The target is the ATP-dependent Clp protease adapter protein ClpS from Rhodovibrio.

Target sequence: MNEDIVTPKTDASSKTARPRMYKVLLHNDDYTPREFVVAVLYSVFGMHESKAYSVMMTAHQQGTALVAVYAKDIAETKAQEACDMARQEGHPLMLSTEPDT

Starting antibody Fv, with heavy (HC) and light (LC) chains each numbered sequentially: VH: EVQLVQSGAEVKKPGESLKISCKGSGYDFTDYAIGWVRQMPGKGLEWMGIIFTFVGYARYSPSFQGQVTISADKSISTAYLQWSSLKASDTAMYYCARINVDLGGNVLDIWGQGTMVTVSS VL: DIQMTQSPSTLSASVGDRVTITCRASQSISTYLAWYQQRPGKAPKLLIYKASSLASGVPSRFSGSGSGTEFTLTISSLQPDDFATYYCQHSKLGKTGMTFGQGTKVEIK

Predicted complex (target, then binder):
Amino acid sequence: MNEDIVTPKTDASSKTARPRMYKVLLHNDDYTPREFVVAVLYSVFGMHESKAYSVMMTAHQQGTALVAVYAKDIAETKAQEACDMARQEGHPLMLSTEPDT
Amino acid sequence: EVQLVQSGAEVKKPGESLKISCKGSGYDFTDYAIGWVRQMPGKGLEWMGIIFTFVGYARYSPSFQGQVTISADKSISTAYLQWSSLKASDTAMYYCARINVDLGGNVLDIWGQGTMVTVSS
Amino acid sequence: DIQMTQSPSTLSASVGDRVTITCRASQSISTYLAWYQQRPGKAPKLLIYKASSLASGVPSRFSGSGSGTEFTLTISSLQPDDFATYYCQHSKLGKTGMTFGQGTKVEIK
């Protein structure tokens, strides 16, 4: 949705109209092939390959990496799509969502 | 100018091997995956598979798993489609196309000119 | 596992006609839908991405709409260069990969 603040206004939007945003986090594991992680980030999250490789390496080095920030429904859907893609290949890859502040 | 240029037409006999190429130019080759698409004479477009050019990882449509090999040499910005033993039913036009995830999903924004492969005894 | 079905398979039309082509997905693909044009003897060319966004250089007489499972490509006033075959494609990459519709051939009446 939009970023907007309503000062004098008409109805239900007396609060911020901005949707609550959610982080999608990539978690490291020792079993999912690195190339597959890059494929998931590219295909599900629209990351160009070099960025996807960088995010994968961050998760490897630090345990987790930020993948993206979306509105809640989109974040959950994309995290689930990524996990489903991994399960179809027999990989334990884990992506989670949490509020972005 | 962003281009994919494919190798020339091939006339082969059943049982022969073949490797056709797709060279990218005008963009960072390793930032984009390359897809391969078959079109049998008079038929529609069929997805074959994808090569993630930075990591060299290929994924295949179930219909083509084990039937072809997709690979890339990023040092020369080139993707490949390869058969170890051609069949007459492999006669088709083969396209490579760049996948541009900036366009929302796996969209094929730039196509090669195609490579006609004819397999006959 | 997502099947894409186009209709009609063939369409006869005259220059100036409004043409509508329909594409149906076997399950929801949100707006992950692209349209391609293939002129006889030529490689396919991207026309529409994200269901409704025009690719660079595509004339404004082309438009796309839809989300979920039902999508349309419309040519508001058919031109001689538009006699071609049109393919829809879901742009989600899954276990089965991307899938094209079977194509719609637009022929001169």

All structures and outcomes here are computed by a model, and none has been checked by experiment.

Trial 1 makes the substitution HC D102→F in CDR-H3, where the aspartate hydrogen-bonds to target H48 and rests against it. By the model, the variant is far less likely to bind than the starting design, and it cannot be placed reliably on the target. A phenyl ring cannot supply that hydrogen bond and may also be too bulky beside this target loop.

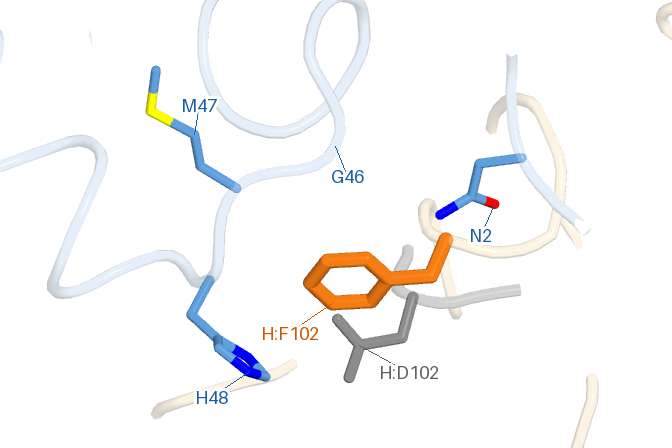
HC D102→F beside target N2, G46, M47 and H48, with the old side chain in gray, the new one in orange and target residues in blue. In every panel, a dashed line is a polar contact in that particular model; the text follows the consensus of the predictions, so the two can differ.

Trial 2 tests LC L93→F in CDR-L3, where the leucine lies against target S43. The predicted chance of binding is about the same, so the starting design remains the current lead. The phenylalanine keeps target S43 and also reaches V44 and M85, but the added contact seems to be worth little.

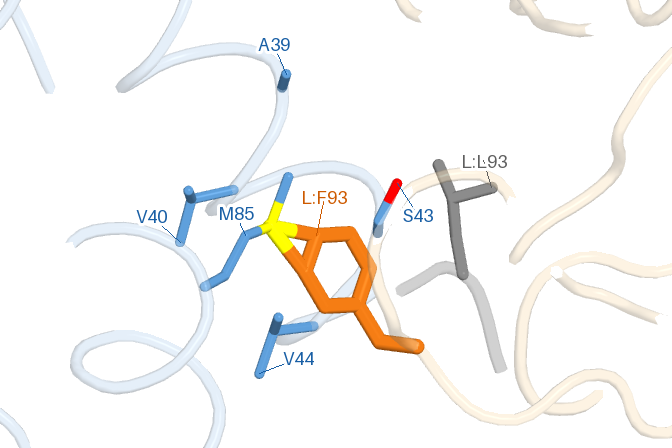
LC L93→F with target A39, V40, S43, V44 and M85.

Trial 3 combines HC T53→P in CDR-H2 with LC G94→A in CDR-L3. The threonine hydrogen-bonds to target E49 through both backbone and side chain, while the glycine has no lasting target contact. The model finds this variant more likely to bind, and it becomes the current lead with both substitutions.

The proline only grazes target E49, and the alanine makes no lasting contact either. However, HC D31 gains a hydrogen bond to the backbone of target E49, and the HC V55 backbone now bonds to E49 too, although the valine loses touch with target Y53. Both substitutions restrict backbone motion and may steady their loops, but neither can be credited alone.

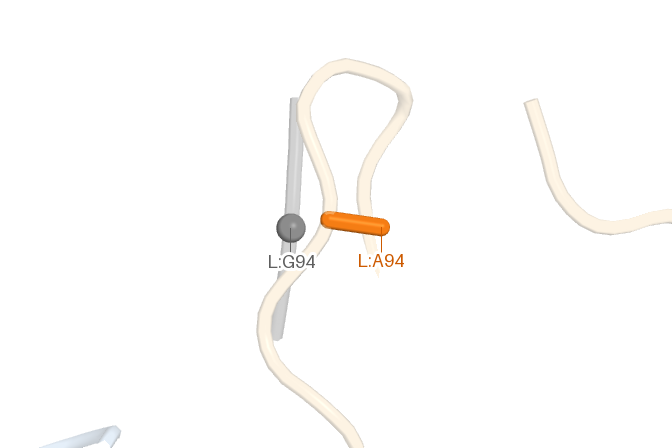
LC G94→A, with no target residue near enough to be drawn.

Trial 4 introduces HC Y57→N in CDR-H2. In the current lead, the tyrosine lies on E35 and A39 of a target helix. Binding becomes far less likely in the model, which finds no dependable arrangement for the complex. A short, polar amide probably cannot cover the helix face as the ring does.

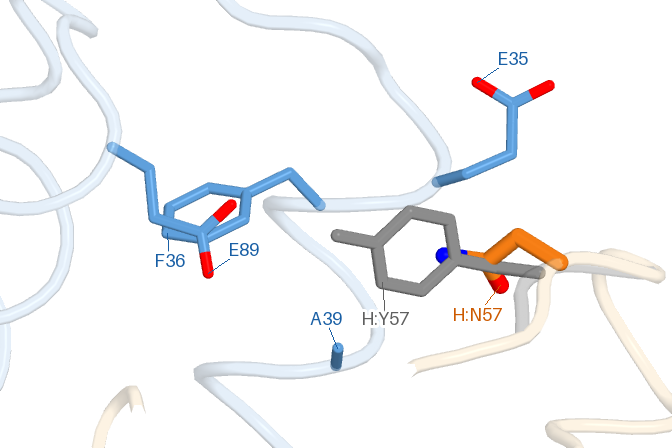
HC Y57→N laid onto the earlier design's pose, with target E35, F36, A39 and E89.

In trial 5 the substitution is HC A33→W in CDR-H1, where the alanine sits against target Y42 and hydrogen-bonds to it through the backbone. This variant is predicted to be far less likely to bind. Its position on the target is uncertain, but a plausible reading is that a space suited to a methyl group cannot hold an indole.

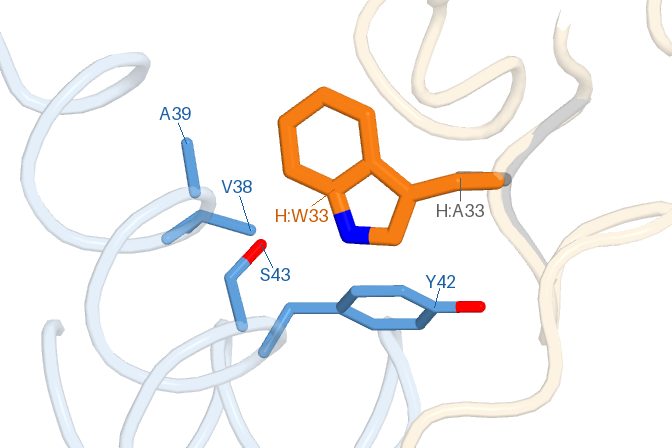
HC A33→W laid onto the earlier design's pose, with target V38, A39, Y42 and S43.

Trial 6 changes the neighboring residue, HC Y32→H, whose ring leans on target H48. The modelled likelihood of binding falls. The histidine only brushes target Y42, H48 and E49, and HC D31 loses its hydrogen bonds to the backbone of target E49 and S50. The smaller, more polar ring may support CDR-H1 less well against this part of the target.

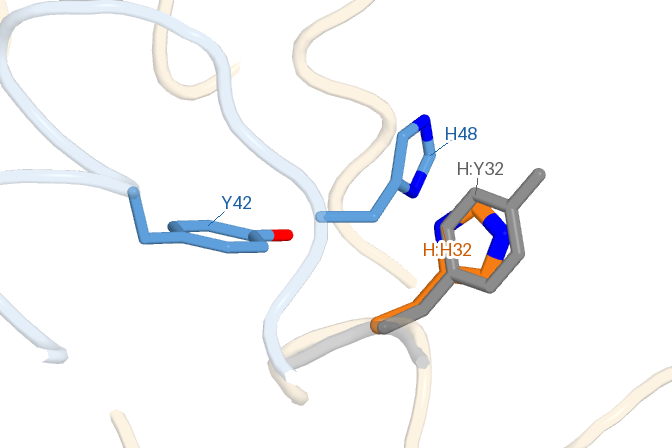
HC Y32→H with target Y42 and H48.

Trial 7 makes HC Y57→S, replacing the ring that covers target E35 and A39. The model rates the variant far less likely to bind than the current lead and gives it no trustworthy placement. Serine retains a hydroxyl but has little of tyrosine's reach or surface, so the missing ring is the likely cause, as with asparagine.

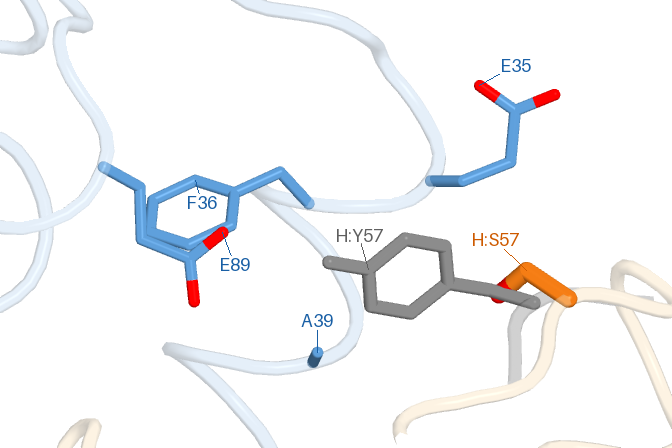
HC Y57→S laid onto the earlier design's pose, with target E35, F36, A39 and E89.

Trial 8 tests HC Y32→W, again exchanging the tyrosine that leans on target H48. By the model, the design is far more likely to bind, and it takes over as the current lead. The tryptophan touches the same target residue, so no new partner explains the gain. Its broader ring may cover target H48 more fully, which fits the order seen here: tryptophan, then tyrosine, then histidine.

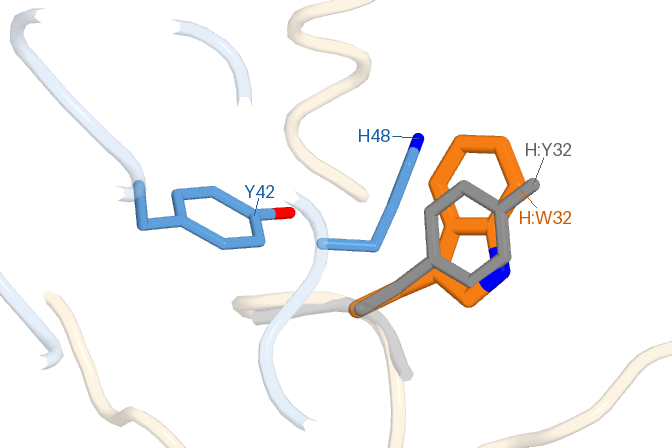
HC Y32→W with target Y42 and H48.

Trial 9 brings in HC D102→Q, at the aspartate that touches and hydrogen-bonds to target H48. The predicted chance of binding drops sharply. The glutamine bonds to the backbone of target G46 instead, while target H48 also loses its hydrogen bond with the HC D31 backbone and its contact with HC V101. Taken with the phenylalanine result, this suggests that a short carboxylate helps hold the histidine among the surrounding binder residues.

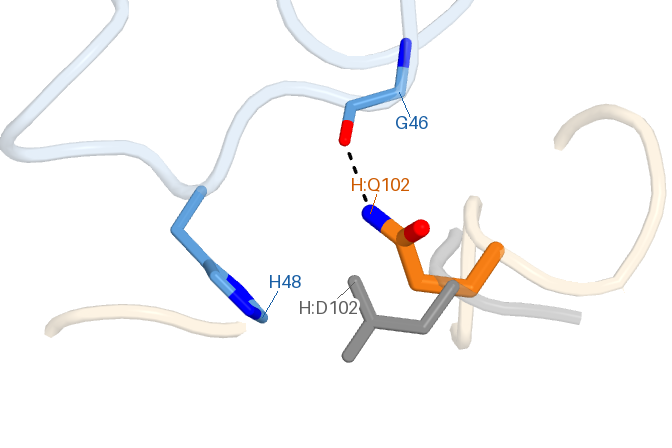
HC D102→Q with target G46 and H48.

Trial 10 pairs HC V55→I with LC L93→K. The valine, in CDR-H2, nestles against target E35, V38 and Y53, with a backbone hydrogen bond to E49; the leucine touches target S43 and M85. Together the substitutions leave the design far less likely to bind in the model.

The isoleucine keeps all of the valine's contacts, whereas the lysine makes no persistent ones. A charge may be unwelcome near target M85, or the extra carbon at HC 55 may crowd a snug site. The trial cannot separate these explanations.

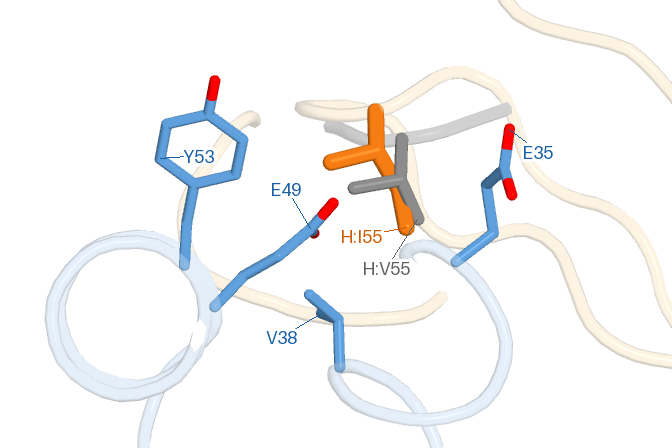
HC V55→I with target E35, V38, E49 and Y53.

Trial 11 uses HC Y57→F to remove the hydroxyl from a ring that now rests on target E35, F36 and A39. The variant is less likely to bind, by the model. Phenylalanine touches the same residues, so the contacts do not explain the loss. The hydroxyl appears to contribute, although losing it costs less than replacing the ring with asparagine or serine.

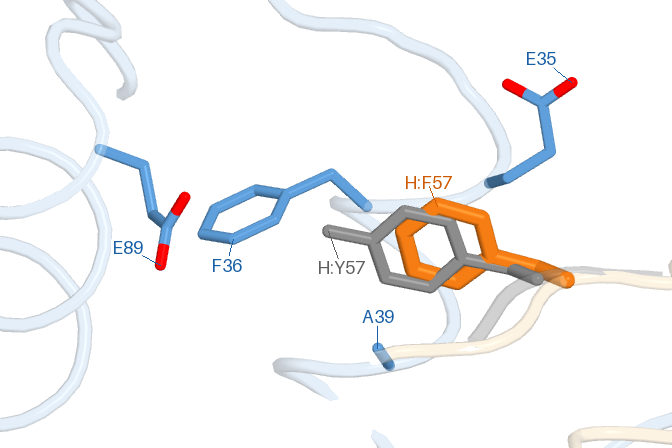
HC Y57→F with target E35, F36, A39 and E89.

Trial 12 makes HC F52→V in CDR-H2, where the phenylalanine spans target A39, Y42 and E49. The model judges binding far less likely and does not settle on a reliable complex. Valine is also hydrophobic, but it is probably too short to bridge these residues on separate target helices.

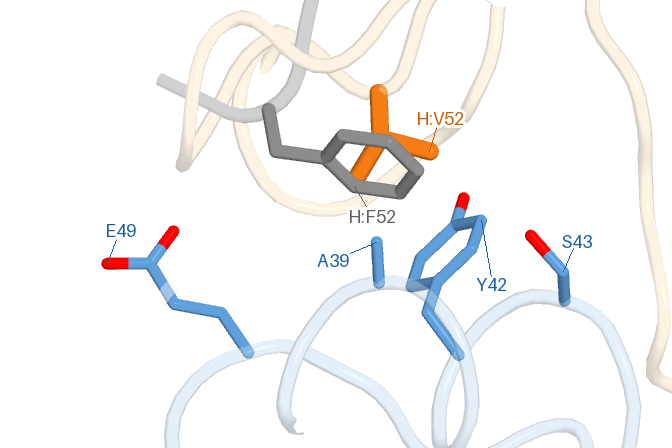
HC F52→V laid onto the earlier design's pose, with target A39, Y42, S43 and E49.

In trial 13, LC L93→Y replaces the leucine that meets target S43 and M85. The variant is predicted to be about as likely to bind as the current lead, which stays in place. Tyrosine keeps only the contact with target S43, suggesting that reaching M85 from this position is dispensable.

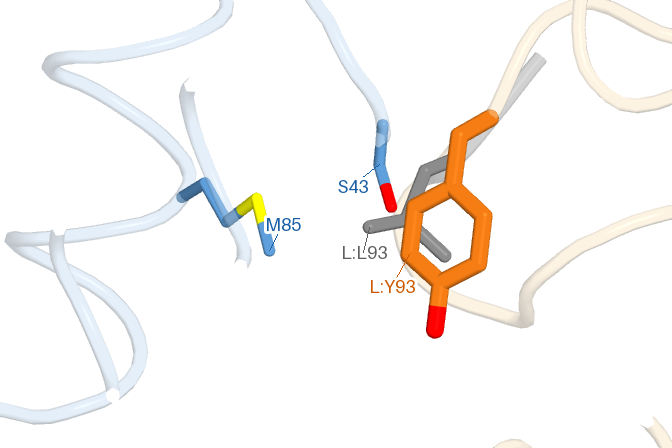
LC L93→Y with target S43 and M85.

Trial 14 applies LC L93→F to the current lead, where the leucine contacts target S43 and M85. The modelled chance of binding is essentially unchanged, and the leucine is kept. The ring spreads over target A39, V40, S43, V44 and M85. With leucine, tyrosine and phenylalanine faring alike, the site seems to tolerate large uncharged residues without rewarding wider contact.

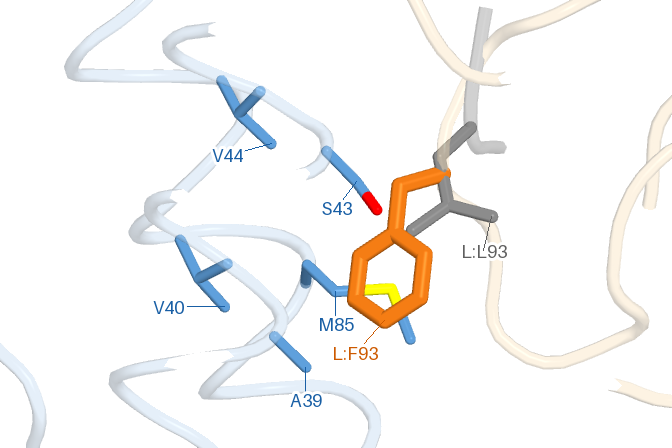
LC L93→F with target A39, V40, S43, V44 and M85.

Trial 15 tests HC D31→H in CDR-H1. The aspartate lies against target H48, its backbone hydrogen-bonds to H48 and E49, and its side chain bonds to S50 and to the backbone of E49 and S50. In the model, the substitution makes binding less likely.

The histidine retains only the packing against target H48 and the backbone bond with E49. Elsewhere, HC F52 and Y57 pick up target V38 as HC V55 loses it, HC Y57 trades target F36 for R34, and HC V101 leaves target H48. The carboxylate probably caps the exposed backbone amides at the start of the target helix, a role that histidine fills poorly.

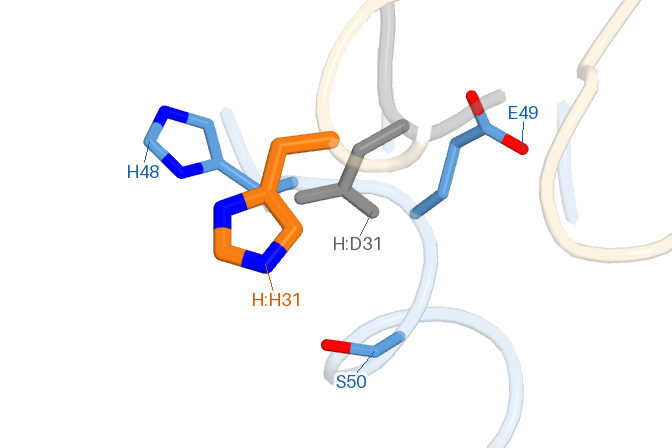
HC D31→H with target H48, E49 and S50.

Trial 16 applies HC Y57→S to the current lead, whose tyrosine covers target E35, F36 and A39. The design comes out far less likely to bind, by the model. The serine reaches only target E35, supporting the inference that a ring is needed to cover the nonpolar surface of F36 and A39.

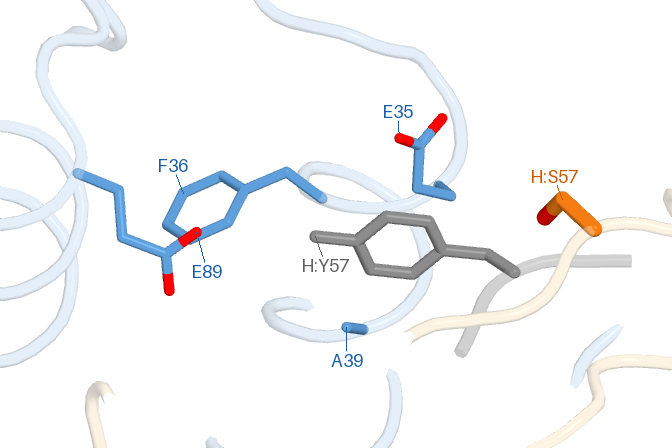
HC Y57→S with target E35, F36, A39 and E89.

Trial 17 introduces HC R59→M in CDR-H2, where the arginine lies on target M85 and forms a salt bridge with E89. The predicted likelihood of binding rises, making this the current lead. Methionine gives up the salt bridge but rests against both target residues. A flexible nonpolar chain may suit target M85 better, and a salt bridge often yields little once the cost of stripping water from its charges is paid.

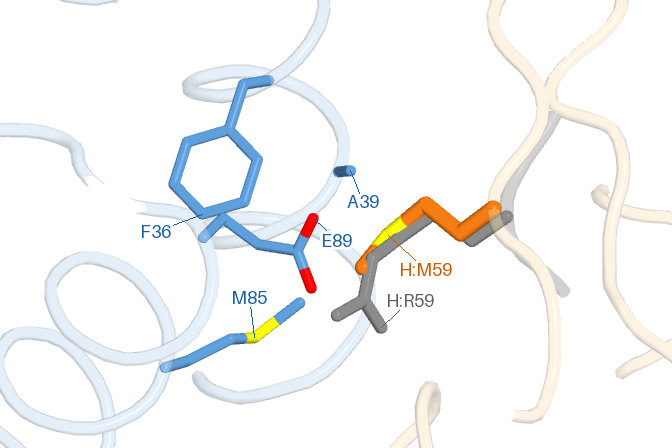
HC R59→M with target F36, A39, M85 and E89.

Trial 18 makes HC F54→S in CDR-H2. The phenylalanine touches target E49, S50 and Y53, and its backbone hydrogen-bonds to E49. The model finds binding about equally likely, so the substitution is not carried forward. Serine loses target S50 and Y53 but keeps both interactions with E49, which suggests that the backbone matters more here than the ring.

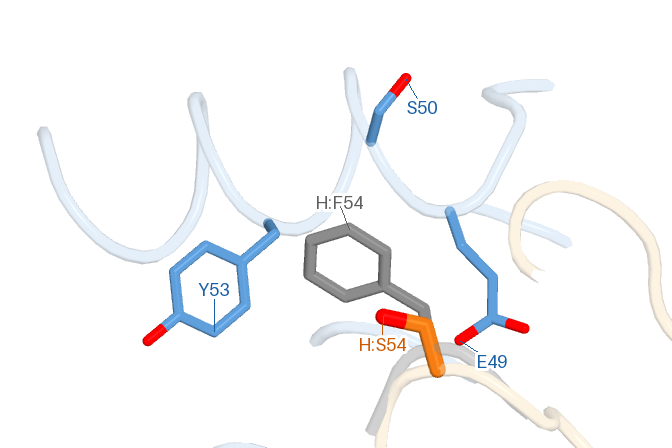
HC F54→S with target E49, S50 and Y53.

The best design overall comes from trial 17 and carries HC Y32→W, HC T53→P, HC R59→M and LC G94→A. By the model, it is far more likely to bind than the starting design, and its interface is predicted with confidence.

Final sequence: VH: EVQLVQSGAEVKKPGESLKISCKGSGYDFTDWAIGWVRQMPGKGLEWMGIIFPFVGYAMYSPSFQGQVTISADKSISTAYLQWSSLKASDTAMYYCARINVDLGGNVLDIWGQGTMVTVSS VL: DIQMTQSPSTLSASVGDRVTITCRASQSISTYLAWYQQRPGKAPKLLIYKASSLASGVPSRFSGSGSGTEFTLTISSLQPDDFATYYCQHSKLAKTGMTFGQGTKVEIK

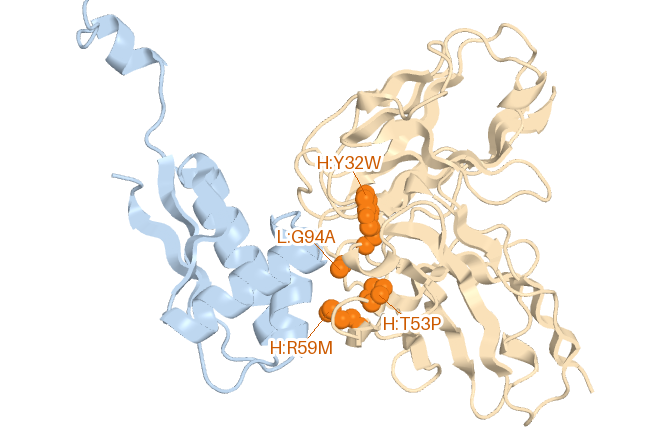
The whole final complex, with the target in pale blue, the binder in pale orange and side chains that differ from the start as orange spheres.

The predictions favor a binder whose HC surrounds target H48 and covers the neighboring helices. Around H48, that means a broad aromatic ring at HC 32, with tryptophan the best tried, and aspartates at HC 31 and 102 for hydrogen bonding. Along target E35 to Y42, they favor a small residue at HC 33, phenylalanine at HC 52 and tyrosine at HC 57. Near target M85, methionine at HC 59 is preferred to arginine. Proline at HC 53 and alanine at LC 94 are supported only as a pair.

There is more freedom at HC 54, which accepts serine, and at LC 93, which accepts aromatic rings. The predictions argue against shrinking the aromatic residues at HC 32, 52 or 57, putting a bulky residue at HC 33, replacing the aspartate at HC 31 or 102, and combining isoleucine at HC 55 with lysine at LC 93.